# Fitting a minibinder to a Strongyloidea galectin

How can a small helical protein cover a surface that mixes greasy rings with charged groups? The site on this galectin from Strongyloidea sets proline and aromatic side chains beside acidic and basic ones. A binder has to bury the nonpolar parts without stranding polar groups away from water or a partner.

The target sequence, possibly one domain of the protein: MHNVFTPTVPCAIPIRETLRPGCIIDIHGRVHTGDYRNFAVELLSGPHIILHVNFRFHEEYEVVMNSHSHGCWGEEIRQCNPIGHNEPFHLRIRVRPDYYKVEVNGEVVCRYPHRYPMEAAQAVGIKGDVIIKRVEFSGFLFSVDWNEEHDYGHAGYSAYGLDHYEPPVFHESHAYNAYFC

The starting binder, with 63 residues and three helices: SDEEFDEAAAELKRLLAASGYYSPEAVEAIVAPLERARKRGKVAEVLDFIRFLVRVLERRLRR

Folding the sequences together gives this model.
């Protein structure tokens, strides 16, 4: 397994090996009071968002899930938000053949059907009013060193989660994708 | 070109199906947004992206 402890939010954490069924991403954190009144966990592929999981704590306490590719959001999936304000939480994203199984505190929130090839996932993005204790990657082969100092794809996400963030332009020869070629 | 797009999209569909991870419904859900982006005049960008996905899938399936 691979662990990232107390990453500063916002962040984009590299996924160093291809996602496949059996891969698990566990996120342990706590919601804090802030101006956004929400947080999001995302699976990123260049400028595209494979999976957007948005926990809202204003007006409607909902988890809103969607995908964004080629300038367009798809159909939203909404569920009740099980996370309490200022409470520790455990978010698990398990990759299955036909869907992502999204669980919060051991309860299934959604079986999110694939809308984008899982194999193209490059990073886990975390943004909003959240403090993260740990992000754990399990179910990968771990055949490469996940602790390498830098990642070309990570440079493309340098301002992720900030007001002035511009998603990287996706090109087949773009340097941040080089480790998959 | 539209011809290059059609060829790349067909190969993407073939590789997604060959993986065994995606139902026919999932394959269509993956490809439909690409077709819409093509119709909005983003052919070159979407073609580059599809070719990237094809390489990623080919690398995985050969292991």
């Amino acid at each position: 397994m691979h662990n990232v402890f107390t990453p500063t939010v916002p962040c984009a954490i590299p996924i160093r090996e291809t996602l496949r069924p059996g891969c698990i991403i566990d996120i342990h954190g706590r919601v804090h009071t802030g101006d956004y009144r929400n947080f999001a966990v995302e699976l990123l592929s260049g400028p595209h968002i494979i999976l957007h999981v948005n926990f809202r704590f204003h007006e409607e306490y909902e988890v809103v899930m969607n995908s964004h590719s080629h300038g367009c959001w798809g159909e939203e999936i909404r569920q009740c938000n099980p996370i309490g304000h200022n409470e520790p939480f455990h978010l698990r994203i398990r990759v299955r053949p036909d869907y992502y199984k999204v669980e919060v505190n051991g309860e299934v929130v959604c079986r999110y059907p694939h809308r984008y090839p899982m194999e193209a996932a490059q990073a886990v993005g975390i943004k909003g009013d959240v403090i993260i204790k740990r992000v754990e990657f399990s179910g990968f082969l771990f055949s490469v060193d996940w602790n390498e100092e830098h990642d070309y794809g990570h440079a493309g996400y340098s301002a992720y989660g900030l007001d002035h963030y511009e998603p990287p332009v996706f090109h087949e020869s773009h340097a941040y994708n080089a480790y998959f070629c | 070109s539209d011809e290059e797009f059609d060829e790349a999209a067909a190969e993407l569909k073939r590789l997604l199906a060959a993986s065994g991870y995606y139902s026919p419904e999932a394959v269509e859900a993956i490809v439909a947004p690409l077709e819409r982006a093509r119709k909005r005049g983003k052919v070159a960008e979407v073609l580059d992206f599809i070719r990237f996905l094809v390489r990623v899938l080919e690398r995985r399936l050969r292991r």

All structures and binding outcomes here are computed, and none is measured. Each variant is made from the best design so far and compared with it.

## 1. Position 30

What happens on changing the binder's isoleucine 30 to leucine? In helix 2, the isoleucine rests against target Arg115, Tyr116 and Pro117.

Result: Predicted stability is about the same, and isoleucine stays. Leucine keeps those neighbours and adds target His114, while nearby packing shifts. Either isomer seems able to cover this patch.

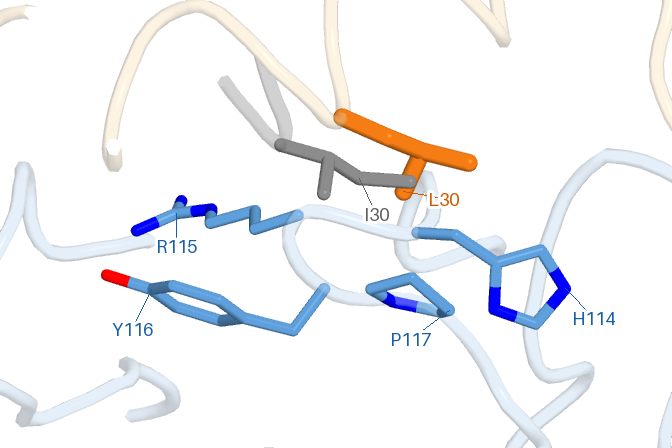
Isoleucine 30 to leucine beside target His114, Arg115, Tyr116 and Pro117, with the old side chain gray, the new one orange and target residues blue. Only one of the repeated predictions is pictured each time, with dashes for its possible hydrogen bonds; the text goes by what most predictions agree on, which may be fewer bonds.

## 2. Positions 21 and 26

What follows from changing tyrosine 21 to aspartate and alanine 26 to threonine? The loop tyrosine lies against target Pro21 and Met118; the alanine, in helix 2, grazes target Asp98 and His114.

Result: The pair is predicted to stabilize the complex, and both changes are kept. The threonine hydrogen-bonds to target Asp98. The aspartate retains target Pro21 but loses Met118 and sits near the similarly charged Glu119. The new bond may help, though this variant cannot separate the two changes.

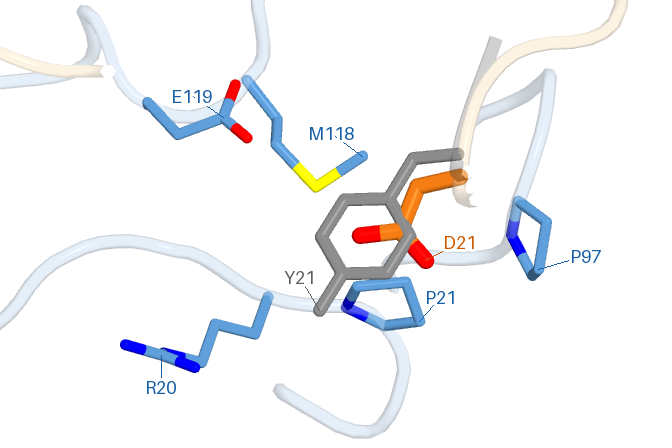
Tyrosine 21 to aspartate, with target Arg20, Pro21, Pro97, Met118 and Glu119.

## 3. Position 19

How does the design respond to changing serine 19 to threonine? This helix 1 serine has no consistent contact with the target.

Result: The model predicts a more stable complex, so threonine is carried forward. It only brushes target Glu119, but binder Asp21 no longer sits close to that acid. A small loop adjustment may ease the repulsion.

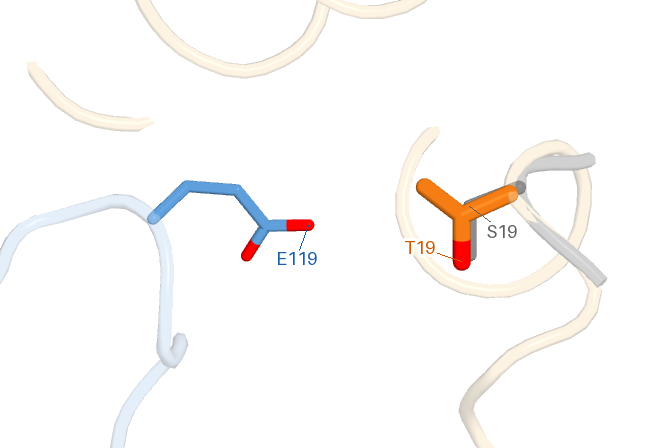
Serine 19 to threonine near target Glu119.

## 4. Position 46

What is the effect of changing valine 46 to isoleucine? The valine, in helix 3, leans on target His70.

Result: Predicted stability hardly moves, and valine remains. Isoleucine meets the same ring, so its extra carbon apparently finds little more to cover.

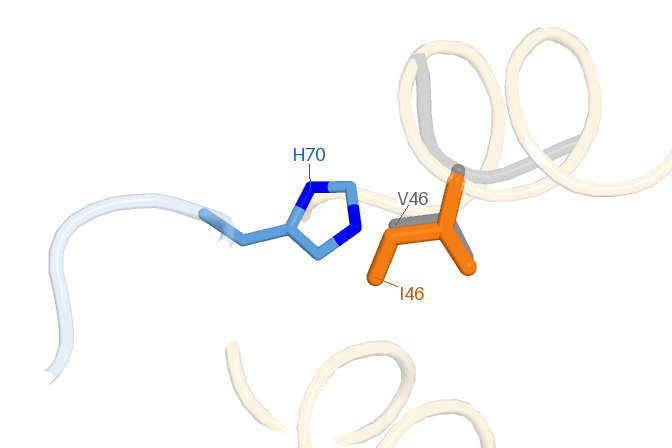
Valine 46 to isoleucine beside target His70.

## 5. Position 40

What comes of changing arginine 40 to leucine? From helix 2, the arginine hydrogen-bonds to the backbone of target His70.

Result: The change is predicted to be roughly neutral and is not adopted. Leucine loses the bond and finds no lasting target contact. Water may compete for this bond well enough that it contributes little.

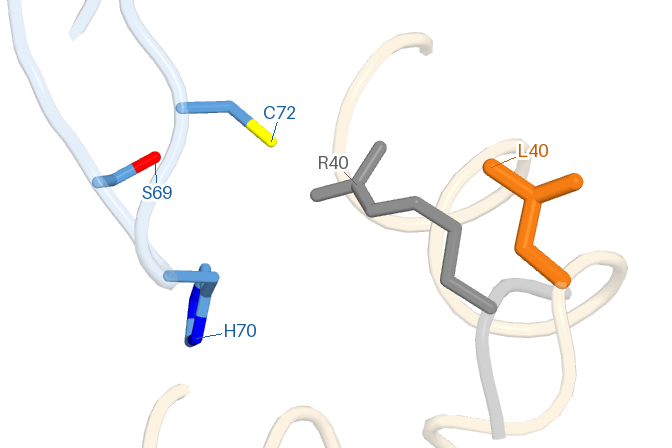
Arginine 40 to leucine, with target Ser69, His70 and Cys72.

## 6. Positions 22 and 52

What if we change tyrosine 22 to asparagine and phenylalanine 52 to arginine? The loop tyrosine contacts target His114, Met118 and Glu119, hydrogen-bonding to Glu119 and the Met118 backbone. The helix 3 phenylalanine sits against target Phe170.

Result: Together they are predicted to destabilize the complex greatly, and both are dropped. The model cannot place the binder reliably, so new contacts are unknown. Losing aromatic packing is a plausible cause, but either change could be responsible.

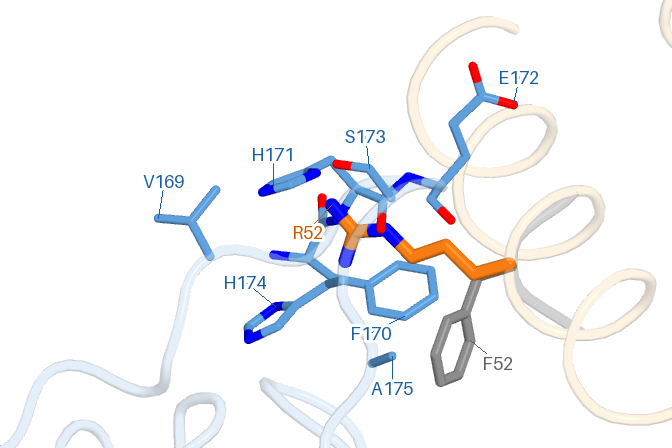
Phenylalanine 52 to arginine, laid onto the earlier design's pose, with target Val169 through Ala175, including Phe170 and Glu172.

## 7. Position 21

What happens on changing aspartate 21 to tyrosine, the starting residue? The aspartate touches target Pro21, and its backbone hydrogen-bonds to that of target Asp98.

Result: Reverting is predicted to destabilize the complex, so aspartate stays. Tyrosine touches target Pro21 and regains Met118, but the backbone bond is absent. Since binder Thr26 remains, this isolates a preference for aspartate, perhaps because a short side chain lets the loop settle against the target.

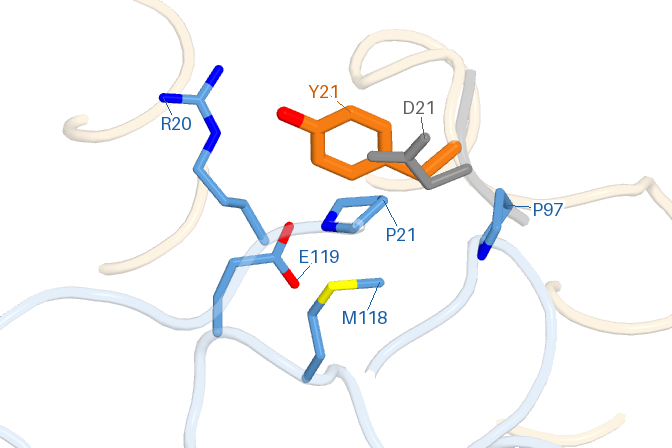
Aspartate 21 to tyrosine, with target Arg20, Pro21, Pro97, Met118 and Glu119.

## 8. Position 57

Does changing leucine 57 to valine matter? This helix 3 leucine presses against target Glu119.

Result: Valine is predicted to stabilize the complex and joins the best design so far. It touches target Pro117 as well as Glu119. Binder Phe52 gains contact with target Ala120 and Tyr179, and binder Asp48 with target Glu172. A shorter nonpolar side chain probably lets the helix sit more snugly.

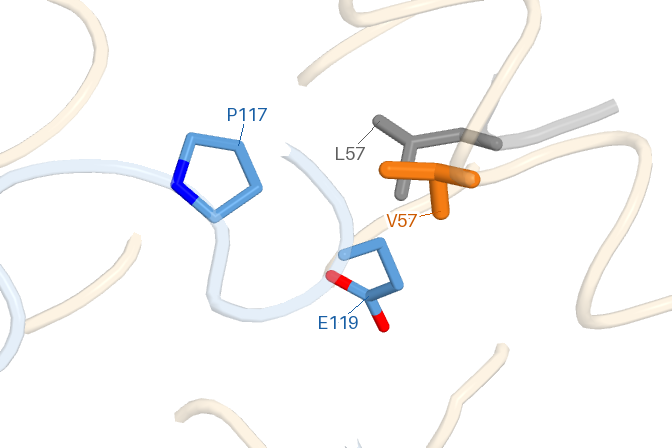
Leucine 57 to valine beside target Pro117 and Glu119.

## 9. Positions 21 and 45

What follows from changing aspartate 21 to glutamate and glutamate 45 to tyrosine? The aspartate contacts target Pro21 and Pro97 and shares a backbone hydrogen bond with target Asp98. The helix 3 glutamate skims target His70.

Result: A large destabilization is predicted, and neither change is kept. The longer acid at 21 loses the Pro97 contact and backbone bond and lies near target Glu119. Binder Tyr45 forms a backbone hydrogen bond to target His70, but binder Lys42 and Val46 lose their hold there. Binder Tyr22 also leaves target Pro117. Repulsion, disturbed packing or both may be responsible.

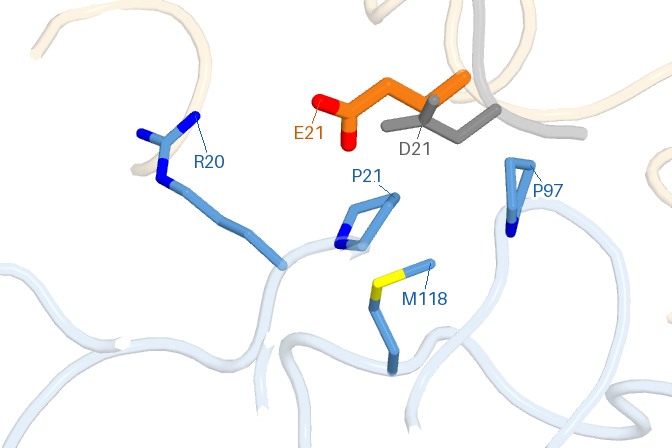
Aspartate 21 to glutamate, with target Arg20, Pro21, Pro97 and Met118.

## 10. Positions 42 and 57

What is the effect of changing lysine 42 to leucine and valine 57 to asparagine? The loop lysine hydrogen-bonds to the backbone of target His70; the valine nestles against target Pro117 and Glu119.

Result: The pair is predicted to destabilize the complex sharply and is set aside. Leucine trades the bond for packing on target His70, while asparagine loses Pro117 and scarcely reaches Glu119. Binder Asp21 again nears that acid. A polar amide may suit position 57 poorly, though its effect is not isolated.

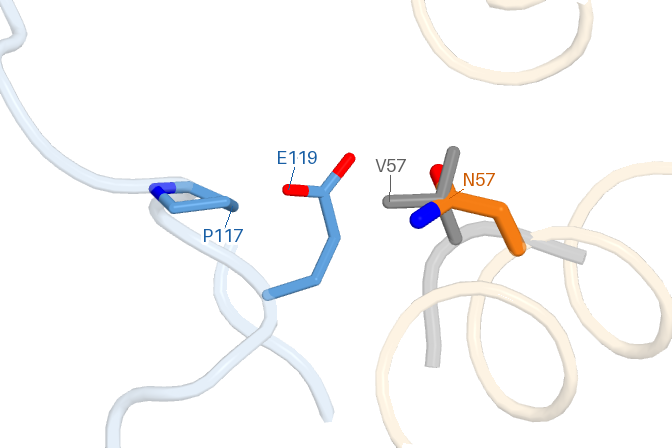
Valine 57 to asparagine beside target Pro117 and Glu119.

## 11. Position 29

What comes of changing alanine 29 to arginine? In helix 2, the alanine lightly touches target His114 and Arg115.

Result: Modelled stability is essentially unchanged, so alanine stays. Arginine reaches target Pro113, while binder Phe52 loses target Tyr179. With no salt bridge formed, the new charge seems to offer little.

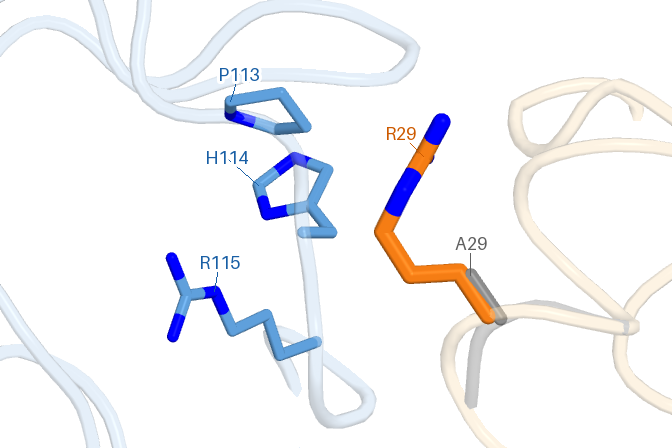
Alanine 29 to arginine, with target Pro113, His114 and Arg115.

## 12. Position 33

How does the design respond to changing proline 33 to glutamine? This helix 2 proline makes no regular contact with the target.

Result: Glutamine is predicted to stabilize the complex and is kept. It lies against target Arg115 and Tyr116, while binder Ala37 and Arg40 gain packing on target His70 and Cys72, respectively. Some contacts disappear, including binder Lys42's hydrogen bond and binder Val57's packing on target Pro117. Glutamine's reach may help, as may restoring the helical backbone NH that proline lacks.

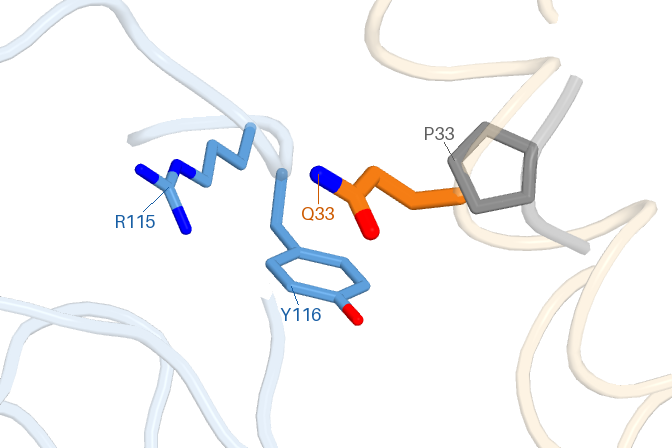
Proline 33 to glutamine beside target Arg115 and Tyr116.

## 13. Position 59

Does changing arginine 59 to glutamine matter? The arginine, late in helix 3, just reaches target Tyr179.

Result: The prediction shows no clear difference, and arginine remains. Glutamine grazes target Phe180, and binder Arg51 loses its salt bridge to target Glu172. Neither position 59 nor that bridge appears decisive.

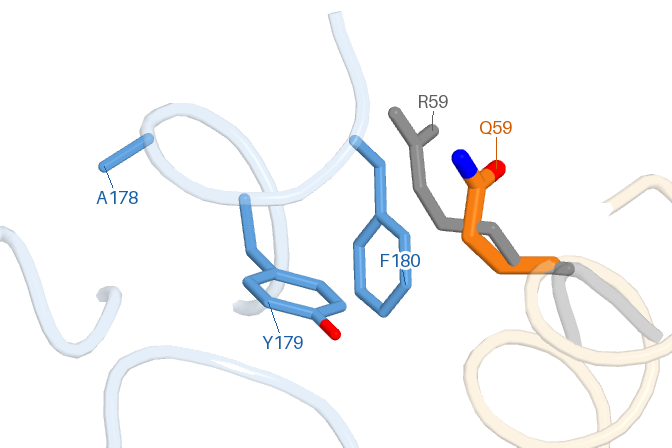
Arginine 59 to glutamine, with target Ala178, Tyr179 and Phe180.

## 14. Position 30

What if we change isoleucine 30 to alanine? The isoleucine still covers target Arg115, Tyr116 and Pro117.

Result: This is predicted to destabilize the complex, so isoleucine is retained. Alanine makes only faint contact with target Arg115, and binder Arg51's salt bridge is lost. Since leucine is tolerated here, the likely requirement is nonpolar bulk.

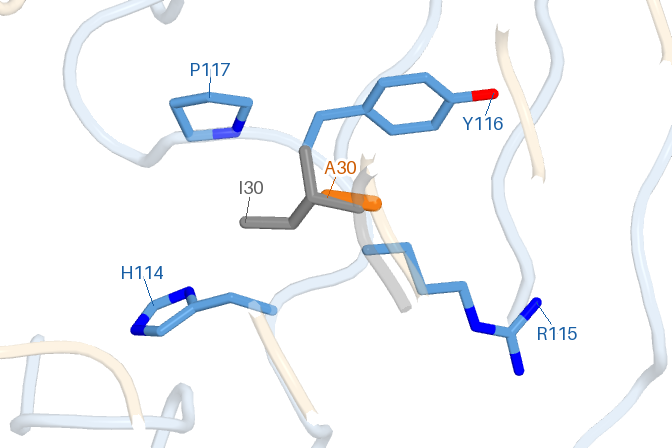
Isoleucine 30 to alanine, with target His114, Arg115, Tyr116 and Pro117.

## 15. Position 63

What happens on changing arginine 63 to tyrosine? At the binder's C-terminus, the arginine brushes target Ser143.

Result: Predicted stability stays level, and the change is not adopted. Tyrosine finds no persistent partner, suggesting that this end lies mostly outside the interface.

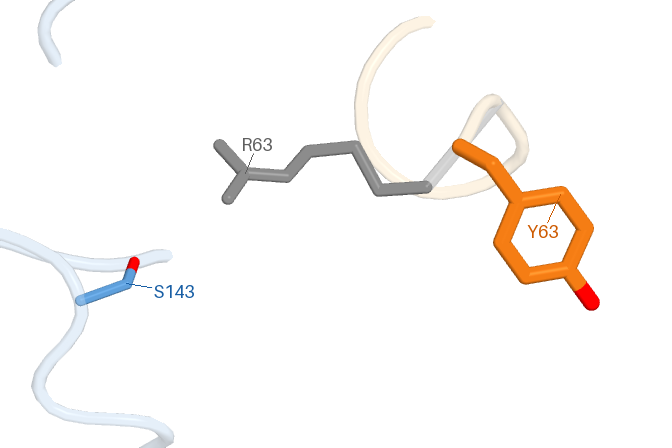
Arginine 63 to tyrosine near target Ser143.

## 16. Positions 52 and 60

What follows from changing phenylalanine 52 to tyrosine and arginine 60 to isoleucine? In helix 3, the phenylalanine contacts target Ala120 and Phe170, and the arginine lies along target Glu119, forming a salt bridge.

Result: The complex is predicted to be strongly destabilized, and both changes are discarded. Tyrosine keeps target Phe170 and hydrogen-bonds to Gln122 but loses Ala120. Isoleucine touches target Thr18 and Glu119 without balancing the charge. Binder Asp21 gains a salt bridge to target Arg20, but loses its backbone bond and approaches Glu119. The uncompensated acid or the added hydroxyl could explain the loss.

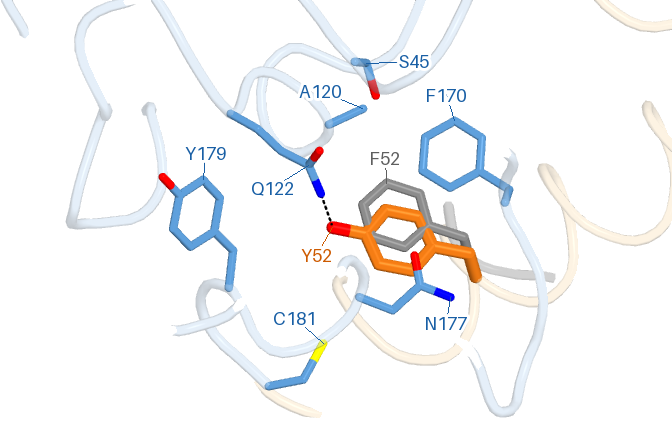
Phenylalanine 52 to tyrosine, with target Ser45, Ala120, Gln122, Phe170, Asn177, Tyr179 and Cys181.

## The final design

The best design overall is variant 12: SDEEFDEAAAELKRLLAATGDYSPETVEAIVAQLERARKRGKVAEVLDFIRFLVRVVERRLRR

It carries serine 19 to threonine, tyrosine 21 to aspartate, alanine 26 to threonine, proline 33 to glutamine and leucine 57 to valine. Its complex is predicted to be far more stable than the starting one, with a confidently modelled interface.

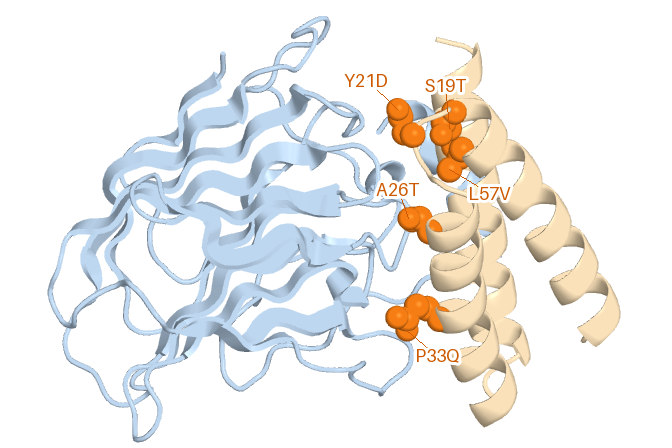
The whole final complex, with the target pale blue, the binder pale orange and side chains that differ from the start as orange spheres.

## What does this target want from a binder?

The predictions favor close coverage of the target stretch from His114 to Glu119. That means isoleucine or leucine at binder position 30, glutamine over proline at 33, and a compact nonpolar valine at 57. Binder Leu16 and Leu53 also cover target Pro117, and binder Phe49 meets target His48, His70, Tyr116 and Phe170, though these positions are untested.

Around target Asp98, the favored design has a short aspartate at 21, hydrogen bonds from binder Ser23 and Thr26, and threonine nearby at 19. It also retains binder Tyr22 and Arg60 as partners for target Glu119, and binder Phe52 against target Phe170. Those three are replaced only in paired changes, so their individual importance is inferred.

The predictions argue against alanine at 30 and tyrosine at 21 and, less certainly, against a longer acid at 21, a polar residue at 57 or removing the positive charge beside target Glu119. The changes tried at binder positions 29, 40, 46, 59 and 63 offer no predicted gain.